The target is a peptidase M1 membrane alanine aminopeptidase domain-containing protein from a Cloacimonadota bacterium.

Target sequence: MNEDRFENLLKDFFRTYKGKDASTEDFKRIVEKHCGENMDWFFNQWIYGTDIPTYKFSYYTSEKPDGKYLINCRVVQEDVPDDFKMYVPLTIKFKGDQFAHLRITVDKPIKEFSFPSPMKPEKIIFNEFNSVLAKVKYVKY

Starting binder: MSKLEELKKLFKESAEYFKSKKGYPDFGKFVIKKVKEAKTEEELEKYAKIFLFFQFLYFKYNP

All structures and binding changes here are computed, not measured.

The first mutant is F11->W, in binder helix 1, where phenylalanine packs against target L133. All told, this variant is predicted to bind much more weakly. It has no reliable pose, perhaps because the larger ring does not fit.

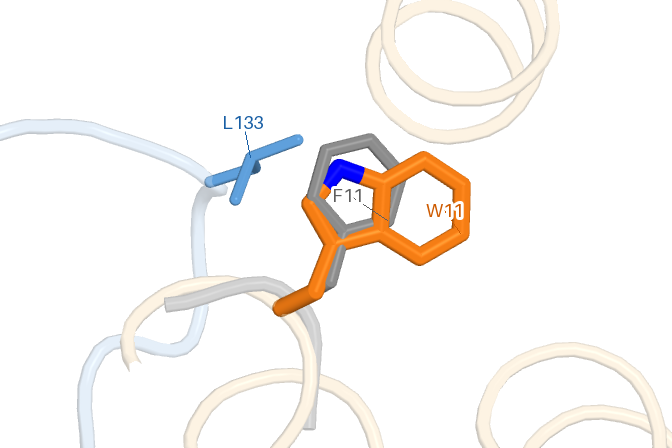
F11->W beside L133, with the old side chain gray, the new one orange and target residues blue. Here and below, any dashes link polar atoms that lie close in one sampled model; some don't hold up in repeat predictions, and the text doesn't count them.

D26->I changes a helix 2 aspartate that grazes target F14. It probably makes little difference to binding. Isoleucine reaches target L10, K11 and F14, but contacts lost elsewhere, including binder Y24 with target L10, may offset that.

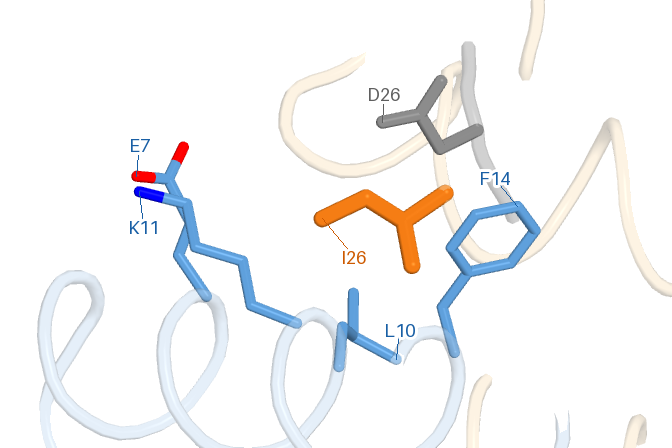
D26->I with target L10, K11 and F14.

E13->R + F18->L alters helix 1 residues that brush target F129 and N130, and S131, respectively. Adding the pair should make binding weaker. Arginine rests on target N130, leucine finds no steady partner, and binder Y47 leaves target A22. Either mutation could be responsible.

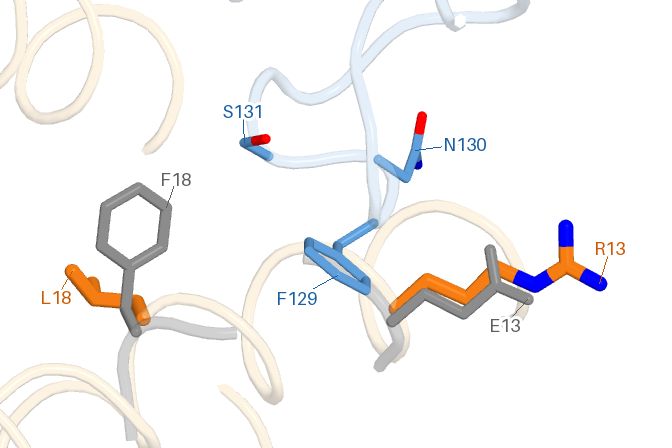
E13->R + F18->L with target F129, N130 and S131.

Q55->K replaces a helix 3 glutamine that hydrogen-bonds to the backbone of target S131 and L133 and packs on V132 and L133. The predicted consequence is a large loss of binding. No dependable pose emerges. An amide can both donate and accept hydrogen bonds, whereas lysine only donates and may bury a charge.

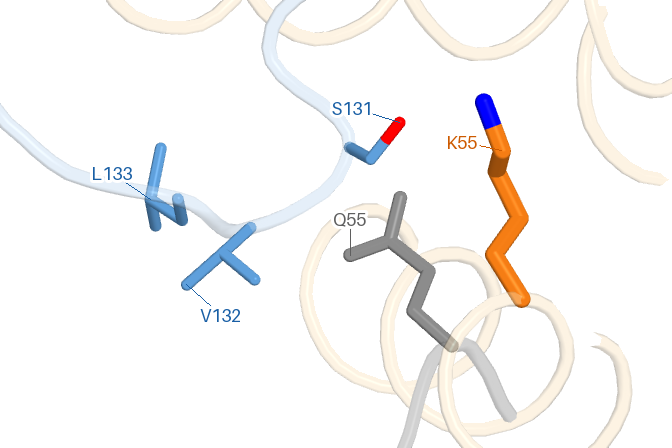
Q55->K with target S131, V132 and L133.

In helix 3, E45->N + K60->L removes a negative charge near target D51 and a lysine lying on target Y87. This mutant is expected to bind about as well as the starting design. Asparagine has no lasting contact and leucine keeps Y87, suggesting that neither charge matters much here.

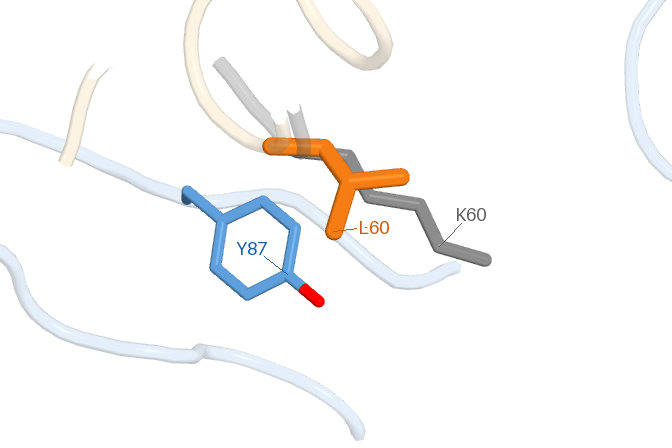
K60->L with target Y87.

S14->E + F51->Y changes a helix 1 serine bonded to the backbone of target N130 and L133, and a helix 3 ring against L133. Together they probably impair binding severely. The complex cannot be modelled with confidence; a longer side chain or an added hydroxyl could each crowd this loop.

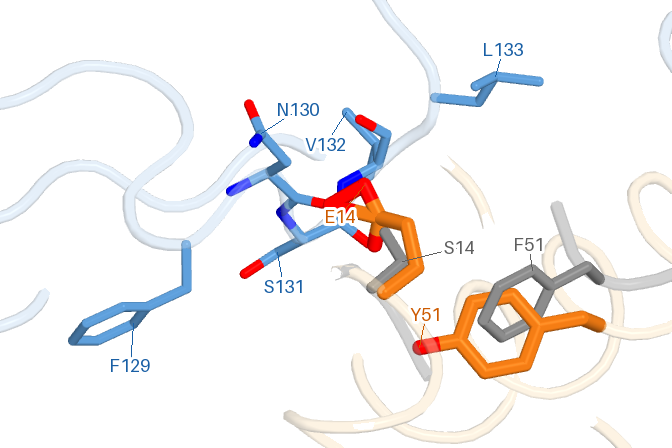
S14->E + F51->Y with the target loop from F129 to L133.

K49->R swaps a helix 3 lysine that only skims target W46, I47 and G49. This should make binding tighter. Arginine hydrogen-bonds to the backbone of target W46, Y48 and D51 and packs on I47 and G49. Its broad guanidinium group likely bridges backbone carbonyls better than lysine's amine. This mutant becomes the best design so far.

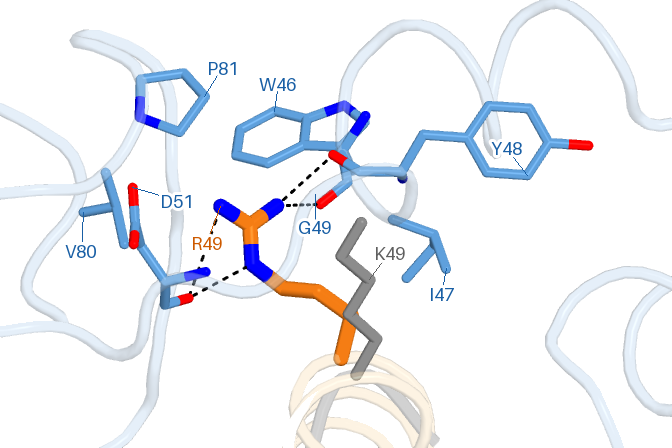
K49->R with target W46, I47, Y48, G49 and D51.

L10->H + K33->Y changes a helix 1 leucine that packs on target K135 and bonds through its backbone to N130, plus a helix 2 lysine grazing target G19. The computed result is a large loss of binding. Histidine bonds to the target N130 backbone and touches S131, V132 and L133, while binder F51 loses L133. Tyrosine still just grazes G19, so the polar histidine is the likelier culprit.

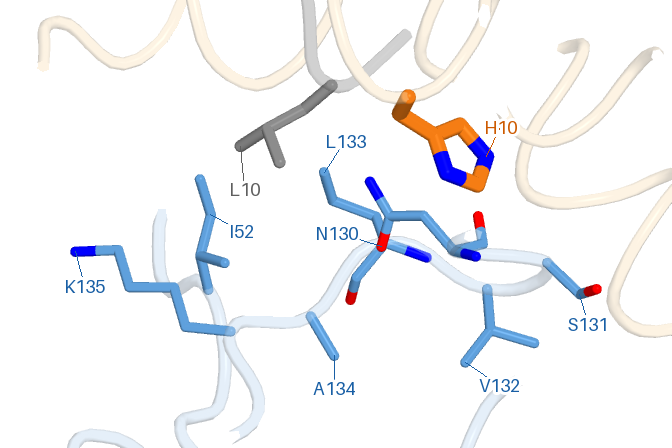
L10->H with target N130 through K135.

S14->N + R49->K alters the serine, now bonded to the backbone of target N130 and S131, and the arginine bonded around target W46. Overall, this variant is predicted to bind far more weakly. No credible pose remains. Since the starting design docks with lysine, suspicion falls on the bulkier asparagine.

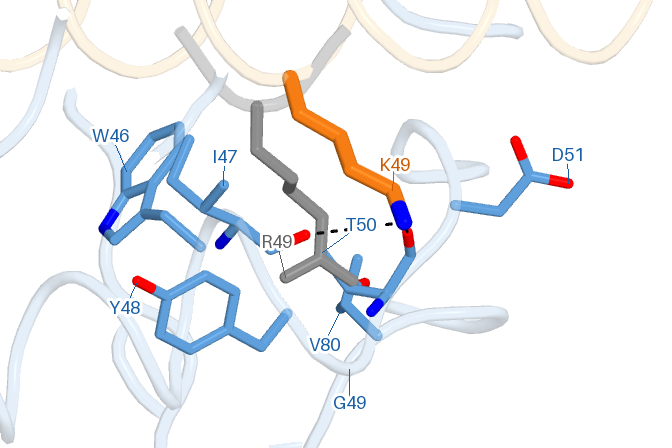
R49->K with target W46 through D51.

Y47->L removes a helix 3 tyrosine that packs on target A22 and bonds to its backbone. It probably leaves binding about the same. Leucine makes no stable target contact, so the tyrosine's bond seems dispensable. The best design so far keeps Y47.

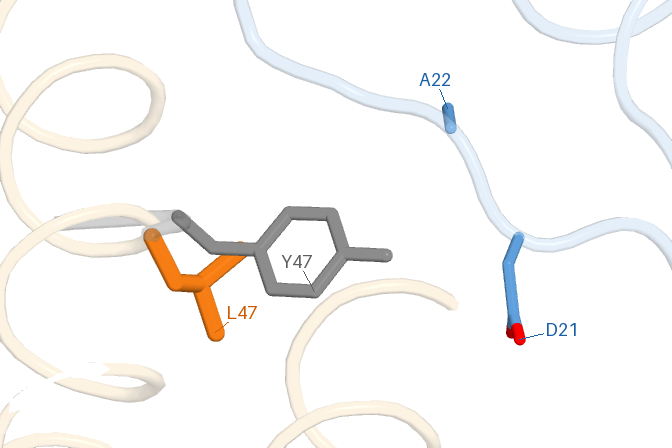
Y47->L with target D21 and A22.

F51->Y + L52->V changes helix 3 neighbors that both touch target L133, with the leucine also contacting I52, P53, F84 and M86. The pair should make binding much weaker. The model yields no trustworthy pose. Valine may underfill the hydrophobic patch and favors helices less, though the tyrosine could also be at fault.

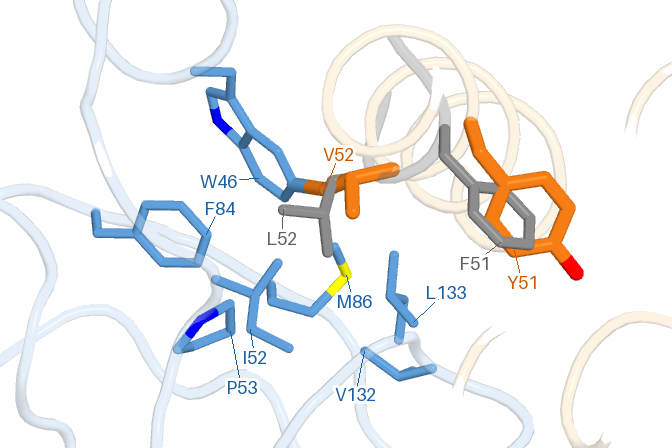
F51->Y + L52->V with target I52, P53, F84, M86 and L133.

L52->F + F56->Y changes that same leucine and a helix 3 ring lying on target K85, M86 and Y87. The prediction is a gain in binding. The binder shifts: F52 packs on target V132 and L133, and Y56 on target F42, M86 and Y87. Binder K3 gains a hydrogen bond to target T50, while binder F11 leaves L133. The larger side chains may fill the surface better, but their contributions cannot be separated. Joined with R49, they form the best design so far.

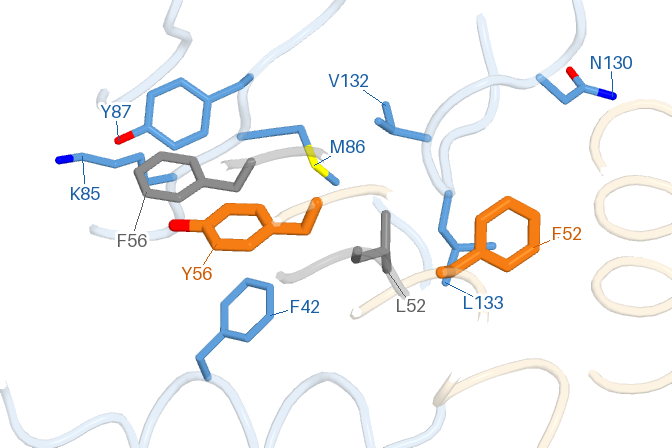
L52->F + F56->Y with target F42, M86, Y87, V132 and L133.

E45->Y + Y56->E replaces a glutamate grazing target T50 and the tyrosine on target F42, M86 and Y87. On balance, this mutant is expected to bind much more weakly. Y45 hardly engages. E56 keeps the tyrosine's partners, adds target W46 and bonds to the Y87 backbone, but a charge among such nonpolar neighbors is plausibly costly.

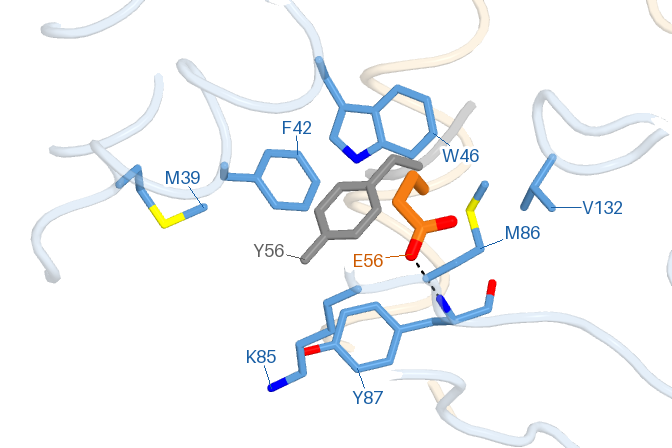
Y56->E with target F42, W46, M86 and Y87.

Y56->L + L57->A shrinks that tyrosine and the adjacent leucine, which touches target V31. This probably impairs binding greatly. The binder moves, with L56 adding target W41, A57 meeting target F6, and binder K3 losing target T50. The smaller side chains may leave the interface underpacked.

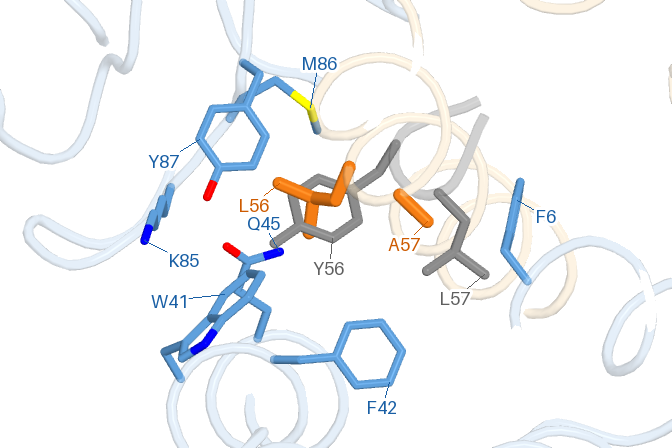
Y56->L + L57->A with target F6, W41, F42, M86 and Y87.

E13->K reverses the charge of a glutamate that now packs on target F129 and N130 and hydrogen-bonds to N130. It should make binding weaker. Lysine keeps only the N130 packing. Together with the earlier arginine mutant, this suggests that a long, positive side chain suits the site poorly.

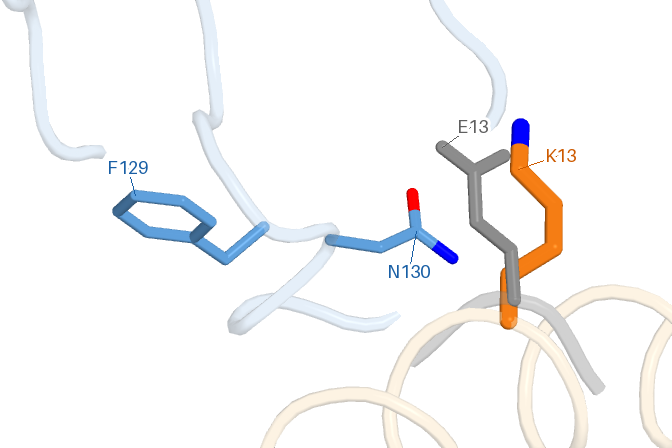
E13->K with target F129 and N130.

In helix 1, E6->F + K9->R changes a glutamate against target K135 and a lysine skimming target N130. The modelled effect is a large drop in binding. Phenylalanine touches target I52 and K135, arginine has no consistent partner, and binder L10 loses I52. Removing an acid beside K135 may hurt, though the contacts do not settle the cause.

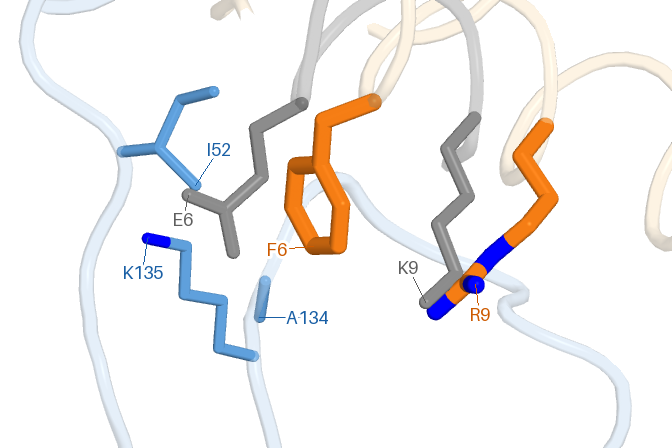
E6->F + K9->R with target I52, A134 and K135.

S14->E, on its own, replaces the serine that now bonds to the backbone of target F129 and N130. This variant is predicted to bind far more weakly. Like the other mutants at this position, it lacks a reliable pose, implying little room for anything larger than serine.

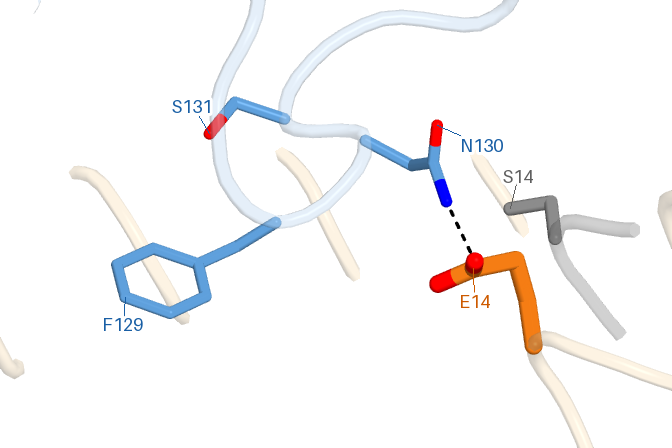
S14->E with target F129, N130 and S131.

E13->Y + P25->Y changes the glutamate bonded to target N130 and a binder loop proline resting on target L10. The pair probably impairs binding severely. No convincing pose is found, so added bulk and a loosened loop both remain possible explanations.

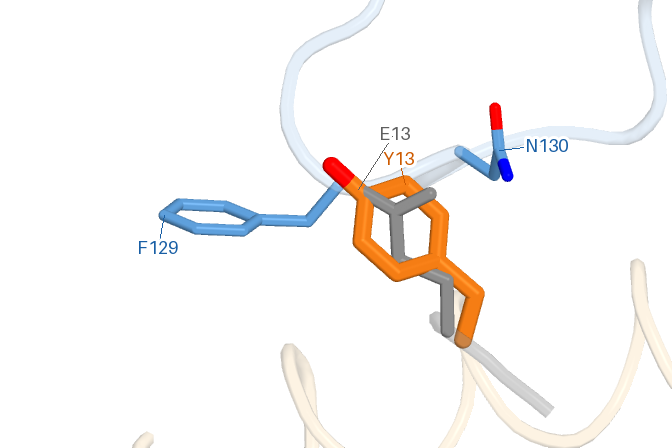
E13->Y, laid onto the earlier design's pose, with target F129 and N130.

The best design overall carries K49->R + L52->F + F56->Y. It has a confidently modelled interface and is predicted to bind much better than the starting design.

Final binder: MSKLEELKKLFKESAEYFKSKKGYPDFGKFVIKKVKEAKTEEELEKYARIFFFFQYLYFKYNP

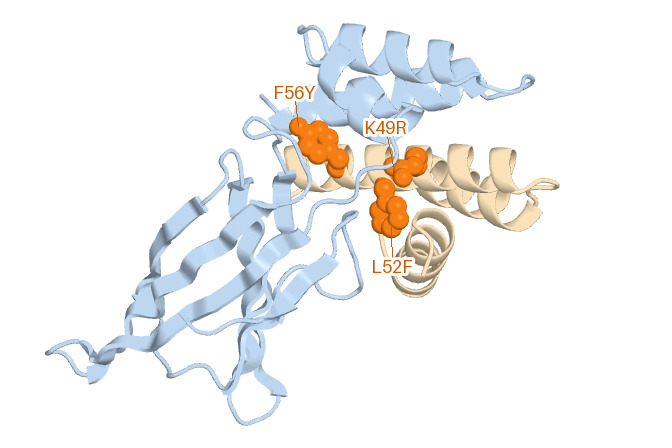
The final complex, with the target pale blue, the binder pale orange and side chains that differ from the start as orange spheres.

The predictions favor a binder that lays large hydrophobic side chains from helix 3 across this target. Binder F52 covers target V132 and L133, F53 meets the patch around F27, V31 and F42, and Y56 and F59 flank Y87. Positions 52 and 56 do best as aromatics, tested together, and binder L57 appears worth keeping.

Polar groups are favored where they reach the target backbone: arginine at binder 49 beside target W46, glutamine at 55 beside S131, and a small serine at 14 beside N130. Glutamate is preferred at binder 13, while the trialled changes at 26, 45 with 60, and 47 make little predicted difference.

The models argue against enlarging binder 11 or 14 and against a positive charge at 13 or 55. Less certainly, because these mutations came in pairs, they disfavor histidine at 10, phenylalanine at 6, tyrosine at 51, an acid at 56, and smaller side chains at 52, 56 and 57.